The target is the RteC protein, taken here as this sequence: MANKRVLKRTINYICSELFSECIAASLYNGHHVNRDNMDALLSSIIVIHSNYIRRVSHVEPGMKSKVYFKSLIKDFNQQIDEVIDQINNLA

The starting design is a 71-residue minibinder: SLRLVIVRVPLKFLELYVDRALEKADEVGDEDDITDAEWERIFVEAMEDIKEAVAAYAAKLEAEYLEELNQ

In silico complex, binder last:
């Protein structure tokens, strides 16, 4: 079984930093931030975090580990890139 | 923001770490026969192998951020 501890810790860290940055952006820019957009973005970060922690823990049956983990990390990075762009657009 | 720049370092780490560990797993042989102990060794070695690349990437991002501030 693959040692998944480092992967989960790193995913936790990234999602925590993005969540904190969303909160900081809301507090620092105040009334310049649309609240509905902020709530949607915070919810997205929570869902992404939960989804990828679960997927690291539960390898899909019938798929080789190399294919599974390469695809999973690629998809995570792409979703995080989108979140970063959305955070930048809040301000 | 600096935080959004810095968060890209652990993202690069994930990419390099997984790629390197899987390369090492291919060197061991049949992926299905790799024991938990061998997987742990593979990931420890992959971590050591990529440290300098991650540090170089972080330094590159810092330099790019400082250059952007001067504009």
């Amino acid at each position: 079984m693959a040692n998944k501890r480092v992967l989960k810790r790193t995913i936790n860290y990234i999602c925590s930093e993005l969540f904190s940055e969303c909160i900081a952006a809301s507090l620092y820019n105040g009334h310049h931030v649309n609240r509905d957009n902020m709530d949607a973005l915070l919810s997205s970060i929570i869902v992404i975090h939960s989804n990828y922690i679960r997927r690291v823990s539960h390898v899909e049956p019938g798929m080789k580990s190399k294919v599974y983990f390469k695809s999973l990390i690629k998809d995570f990075n792409q979703q995080i890139d989108e979140v970063i762009d959305q955070i930048n657009n809040l301000a | 923001s600096l935080r959004l720049v810095i968060v890209r370092v652990p993202l690069k780490f994930l990419e390099l770490y997984v790629d390197r560990a899987l390369e090492k797993a291919d060197e061991v042989g049949d992926e299905d026969d790799i024991t938990d102990a061998e997987w742990e060794r593979i990931f420890v070695e992959a971590m050591e192998d990529i440290k300098e690349a991650v540090a170089a990437y972080a330094a590159k991002l810092e330099a790019e951020y400082l250059e952007e501030l001067n504009q």

The site is a largely helical surface of the target, where Val6, Leu7, Ile14, Phe69, Ile73, Phe76, Ile80 and Ile84 form a hydrophobic strip. The target's acidic Glu17, Glu21 and Asp81 lie toward one end, and its Lys66 and N-terminus toward the other. The binder lays its first helix along this strip, while the following loop and second helix meet the end near the N-terminus. All structures and effects on binding described here are a computational model's estimates, and none has been measured.

Each candidate carries substitutions in the binder and is compared with the baseline, the best design up to that point.

The first candidate has alanine in place of Pro10, a first-helix residue that rests against the target's Tyr13 and Ile14. It ranks worse than the starting design, and proline stays. The model cannot place the variant reliably, so its contacts are unknown. Alanine usually suits a helix better, but here the proline ring may supply a fit that a methyl group cannot.

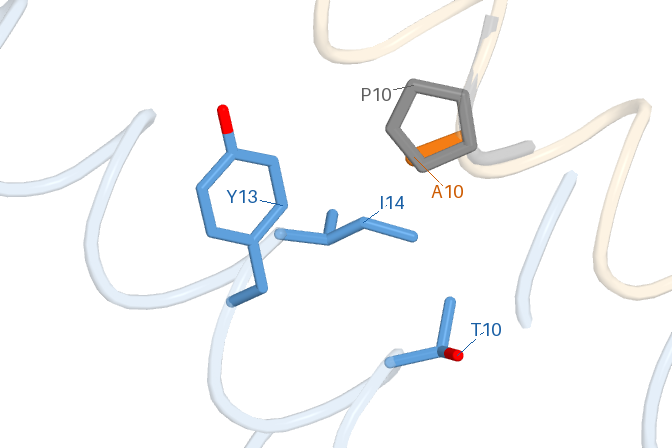
Alanine in place of Pro10, with the old side chain gray, the new one orange, and the target's Thr10, Tyr13 and Ile14 blue. In every panel, a dashed line is a polar contact in that particular model; the text counts only contacts that most of the models share.

Threonine in place of Glu31 alters a loop residue that lies against the target's Ser65 and hydrogen-bonds to its backbone. The ranking hardly moves, and the baseline is unchanged. Threonine only grazes the target's Met63, which suggests that the lost hydrogen bond contributes little.

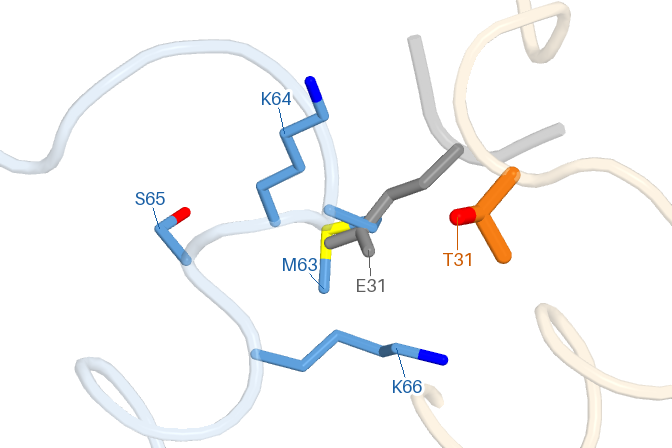
Threonine in place of Glu31, beside target residues Met63 to Lys66.

In the second helix, glutamine in place of Met47 replaces a side chain that touches the target's Val6. This candidate outperforms the baseline in silico and succeeds it. Glutamine holds no persistent contact in this model, although the backbone of the binder's Leu11 gains a hydrogen bond to the target's Asn77 and some first-helix packing is lost. A small shift in seating may be responsible, but the local contacts do not explain the gain.

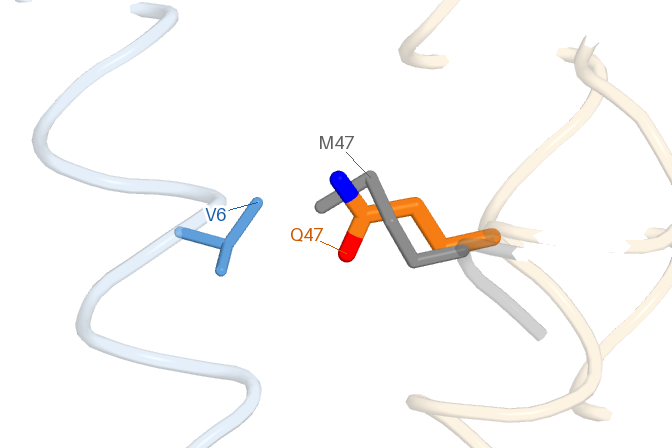
Glutamine in place of Met47, near the target's Val6.

Valine in place of Trp39 shrinks a second-helix residue that leans on the target's Met1. The substitution is predicted to be harmful and is dropped. Valine keeps no lasting hold on the target, and the hydrogen bond to the target's Asn77 disappears as well. The broad indole probably covers the target's N-terminus in a way that a short side chain cannot.

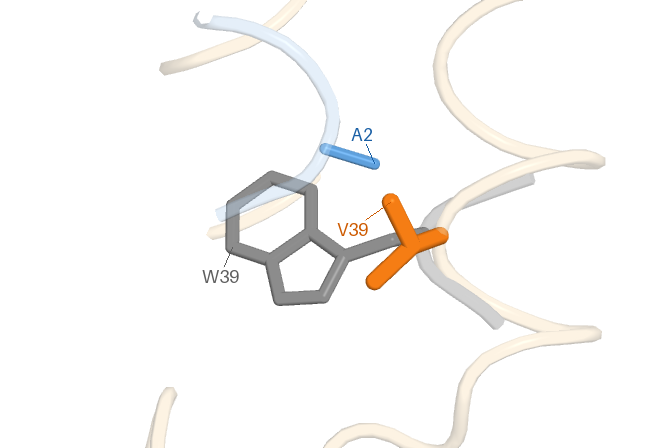
Valine in place of Trp39 near the target's Ala2, with the old binder laid onto the new pose.

Another candidate puts valine in place of Glu15, which only brushes the target's Ile73 and Asn77 from the first helix. It ranks level with the baseline and is not adopted. Valine brushes the same pair, so the position seems too peripheral for added hydrophobicity to count.

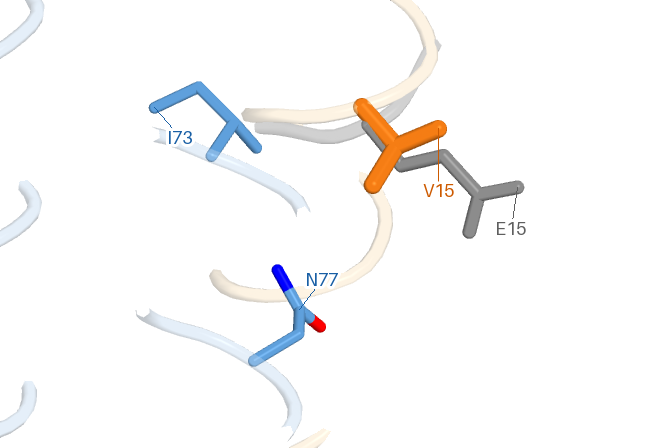
Valine in place of Glu15, with the target's Ile73 and Asn77.

Arginine in place of Tyr17 exchanges a first-helix ring that lies on the target's Val6 and Leu7. The candidate is predicted to bind far worse, and tyrosine is retained. No dependable bound arrangement emerges. A flexible, charged side chain is presumably a poor cover for aliphatic groups that an aromatic face can shield from water.

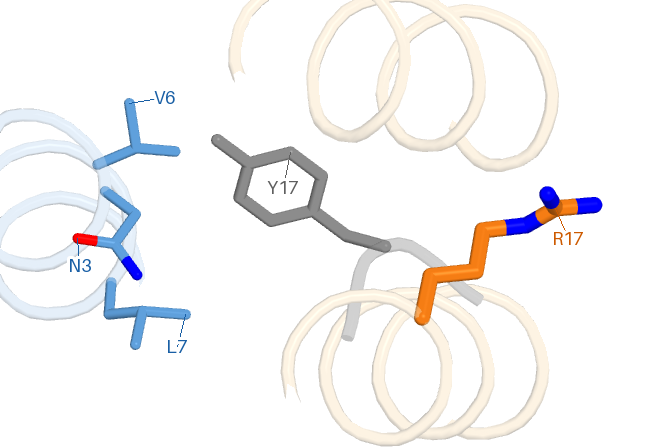
Arginine in place of Tyr17, laid onto the earlier design's pose beside the target's Asn3, Val6 and Leu7.

Aspartate in place of Phe43 changes a second-helix residue that sits against the target's Asn3. It ranks better and is carried forward. Aspartate makes only glancing contact with the target's Asn3 and Val6, so no firm new interaction accounts for the result. A small polar group may simply suit the surroundings of an asparagine better than a phenyl ring does.

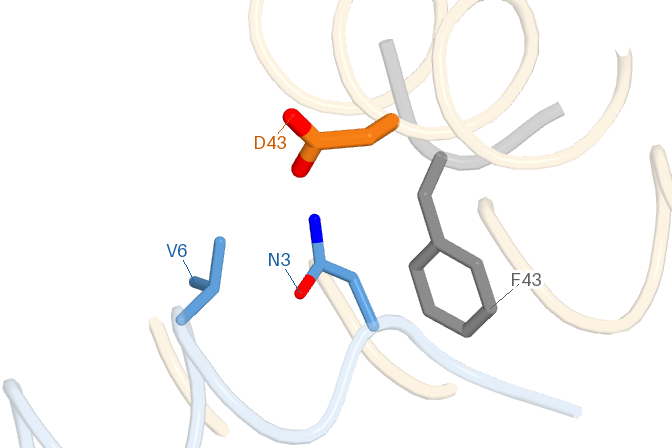
Aspartate in place of Phe43, near the target's Asn3 and Val6.

Two first-helix substitutions come together, tryptophan in place of Leu11 and phenylalanine in place of Val18. The leucine nestles among the target's Ile14, Phe76, Asn77 and Ile80, and the valine meets its Leu7, Phe69 and Lys70. The pair underperforms severely in silico and is discarded. The model finds no convincing placement for this binder. Large, rigid rings plausibly crowd the packed face of the helix, though either one or both could be responsible.

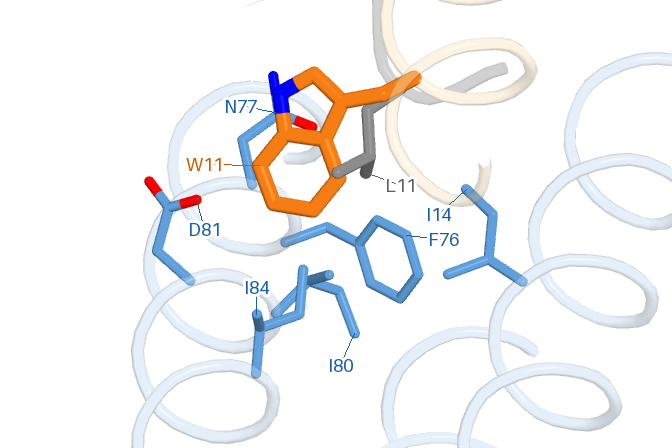
Tryptophan in place of Leu11, one of the paired substitutions, among the target's Ile14, Phe76, Asn77 and Ile80.

At the binder's N-terminus, lysine in place of Ser1 replaces a hydrogen-bond partner of the target's Glu21. The change is expected to reduce affinity, so serine remains. Despite its complementary charge, lysine settles on no target residue, and the binder's Val7 loses its packing against the target's Ile14 and Ile84. The short serine may help seat this end of the helix.

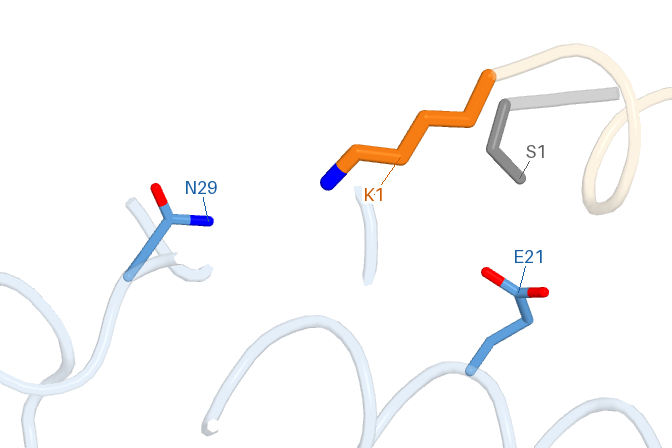
Lysine in place of Ser1, with the target's Glu21 and Asn29.

Methionine in place of Leu11 returns to the position surrounded by the target's Ile14, Phe76, Asn77 and Ile80. This candidate is predicted to bind better and becomes the baseline. Methionine lies against the target's Asn77 and Ile80, and its backbone restores the hydrogen bond to Asn77, which lapsed when the binder acquired Asp43. An unbranched, flexible chain may let the helix settle more comfortably. That reading is tentative, since leucine allows the same bond in an earlier design.

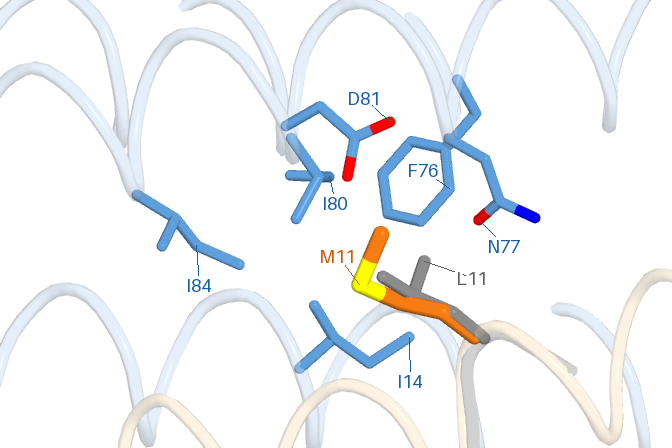
Methionine in place of Leu11, among the target's Ile14, Phe76, Asn77 and Ile80.

Isoleucine in place of Leu22 moves the branch point of a first-helix side chain that touches the target's Ser65 and Lys66. The substitution is predicted to be harmless but no help, and leucine stays. Isoleucine keeps the Lys66 contact alone, and the two isomers apparently serve about equally well.

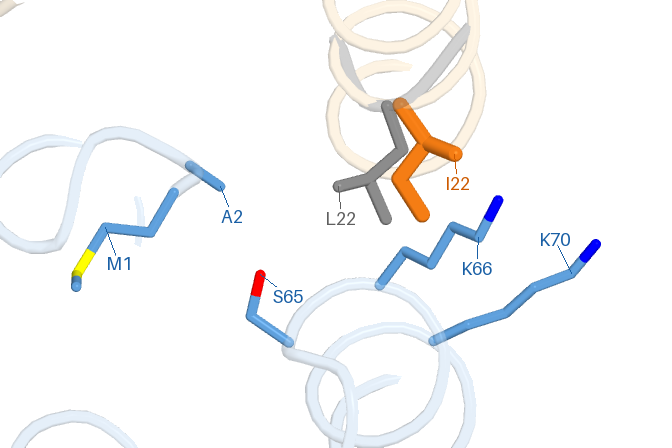
Isoleucine in place of Leu22, near the target's Met1, Ser65 and Lys66.

One residue earlier, valine in place of Ala21 enlarges a side chain that has no consistent contact with the target. It is expected to enhance affinity and joins the baseline. Valine reaches the target's Ala2, and its extra methyl groups likely fill a gap beside the target's N-terminus.

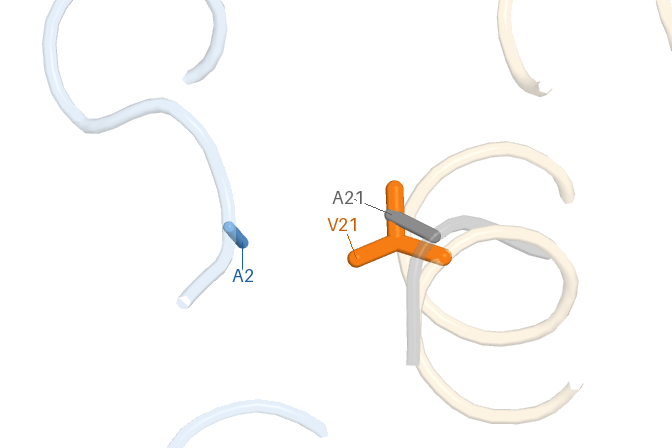
Valine in place of Ala21, beside the target's Ala2.

The next candidate combines valine in place of Phe13, which touches the target's Val6, with phenylalanine in place of Leu22, which now touches only its Lys66. It ranks better, and both substitutions are kept. The binder's Val13 merely skims the target's Thr10, whereas Phe22 fits among the target's Met1, Ser65, Lys66 and Phe69. Neighboring contacts rearrange, with the binder's Val21 moving from the target's Ala2 to Met1 and the binder's Trp39 picking up Ala2. A ring that bridges two segments of the target is an attractive explanation, but neither substitution is tested alone, so the gain belongs to the pair.

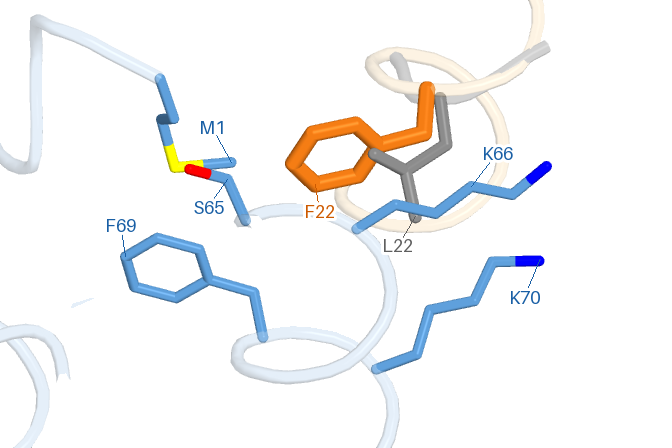
Phenylalanine in place of Leu22, one of the paired substitutions, with the target's Met1, Ser65, Lys66 and Phe69.

Histidine in place of Glu40 affects a second-helix residue at the very edge of contact with the target's Asn3. The prediction is essentially unchanged, and the baseline stands. Histidine finds no regular partner, consistent with a position outside the working interface.

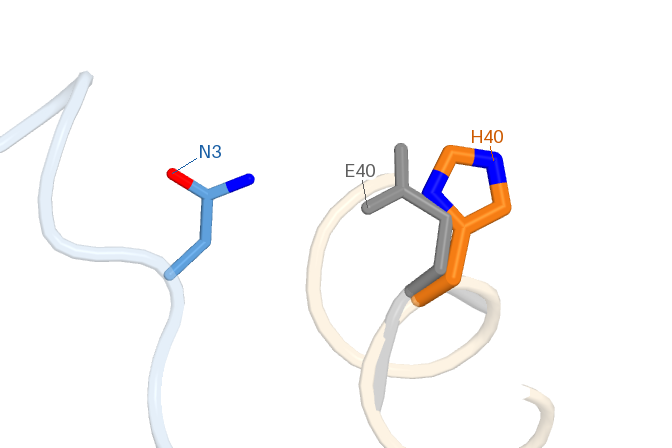
Histidine in place of Glu40, near the target's Asn3.

Valine in place of Trp39 is tried again, now that the indole covers both Met1 and Ala2 of the target. The candidate underperforms in silico, and tryptophan is kept. Valine touches Met1 this time but misses Ala2, and the binder's Glu31 loses its contacts with the target's Lys64 and Ser65. The same result in two backgrounds suggests that a large surface matters at this position.

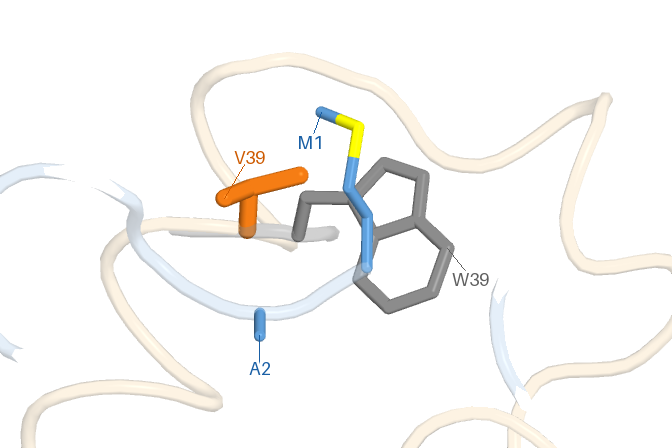
Valine in place of Trp39, with the target's Met1 and Ala2.

Tyrosine in place of Phe22 adds a hydroxyl to the ring lodged among the target's Met1, Ser65, Lys66 and Phe69. The two designs rank about equally, so phenylalanine remains. Tyrosine keeps most of the packing, trades the target's Met1 for Ala2, and hydrogen-bonds to Ser65 and the Ala2 backbone. These bonds may do no more than repay the cost of taking the hydroxyl out of water.

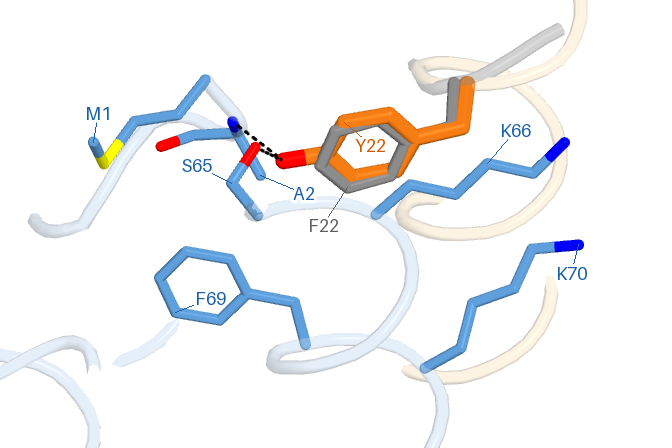
Tyrosine in place of Phe22, among the target's Met1, Ala2, Ser65, Lys66 and Phe69.

Midway along the first helix, proline in place of Leu14 replaces a residue enclosed by the target's Leu7, Thr10, Ile11, Ile73 and Phe76. This is predicted to be very harmful and is rejected. Proline reaches only Thr10 and Ile73, and the binder's Arg3 and Leu4 lose some packing too. The likely cost is twofold, since proline leaves hydrophobic space unfilled and lacks the amide hydrogen that a helix uses for its backbone bonds.

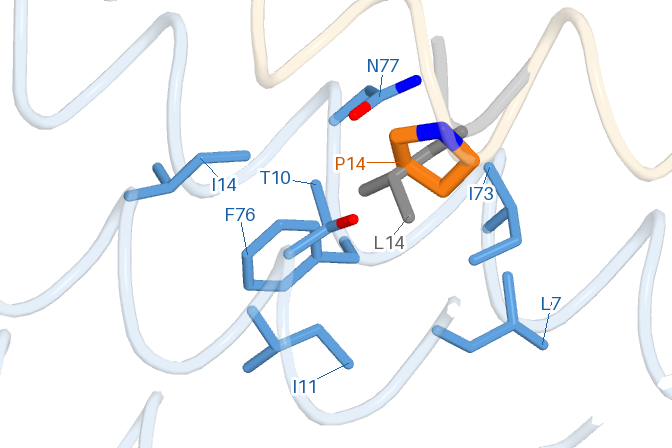
Proline in place of Leu14, with the target's Leu7, Thr10, Ile11, Ile73 and Phe76.

Leucine in place of Glu31 revisits the loop, where glutamate now lies against the target's Lys64 and Ser65 and bonds to the Ser65 backbone. The effect is neutral in silico, and the substitution is not taken up. Leucine scarcely reaches the target's Lys66, while elsewhere the binder's Asp43 gains a salt bridge to the target's Arg5. Some compensation is possible, but the similar result with threonine points to a tolerant position.

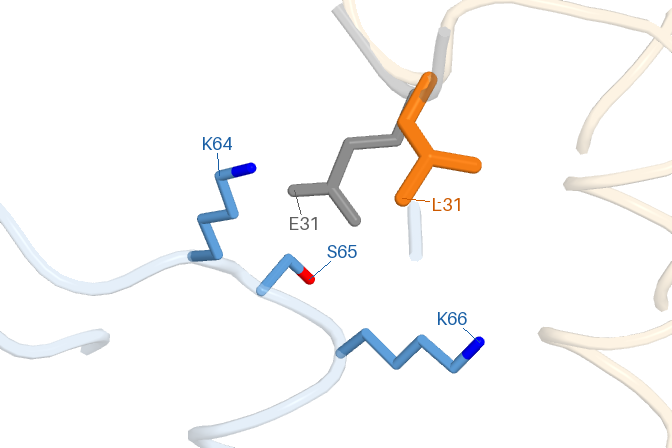
Leucine in place of Glu31, beside the target's Lys64, Ser65 and Lys66.

The best design overall carries Met11, Val13, Val21, Phe22, Asp43 and Gln47. It ranks far better than the start, and its interface is predicted with confidence. In this model the binder's Asp43 hydrogen-bonds to the target's Asn3, and its Gln47 rests on the target's Val6.

Its sequence is: SLRLVIVRVPMKVLELYVDRVFEKADEVGDEDDITDAEWERIDVEAQEDIKEAVAAYAAKLEAEYLEELNQ

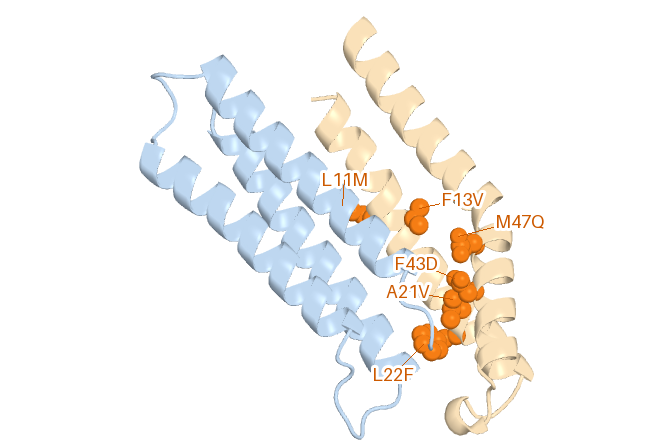
The whole final complex, with the target pale blue, the binder pale orange, and the side chains that differ from the start as orange spheres.

For this target, the predictions favor a helix that matches the hydrophobic strip closely in shape. The binder's Pro10, Leu14 and Tyr17 carry the center, with flexible methionine preferred at position 11 and Leu4, Val7 and Val18 extending the nonpolar face. Polar contacts frame it. The binder's Ser1 and Arg3 meet the target's Glu21, and its Arg8, Asp19 and Asp26 pair with the target's Asp81, Lys70 and Lys66 respectively, although of these only Ser1 is varied.

Around the target's N-terminus, the predictions favor valine at binder position 21, tryptophan at 39, and the polar aspartate and glutamine at 43 and 47. They also favor phenylalanine or tyrosine at 22 in company with valine at 13. Binder positions 15, 31 and 40 appear tolerant of the changes tried. The changes they disfavor are proline at 14, arginine at 17 and large rings at 11 and 18 together, and, less severely, alanine at 10, valine at 39 and lysine at 1.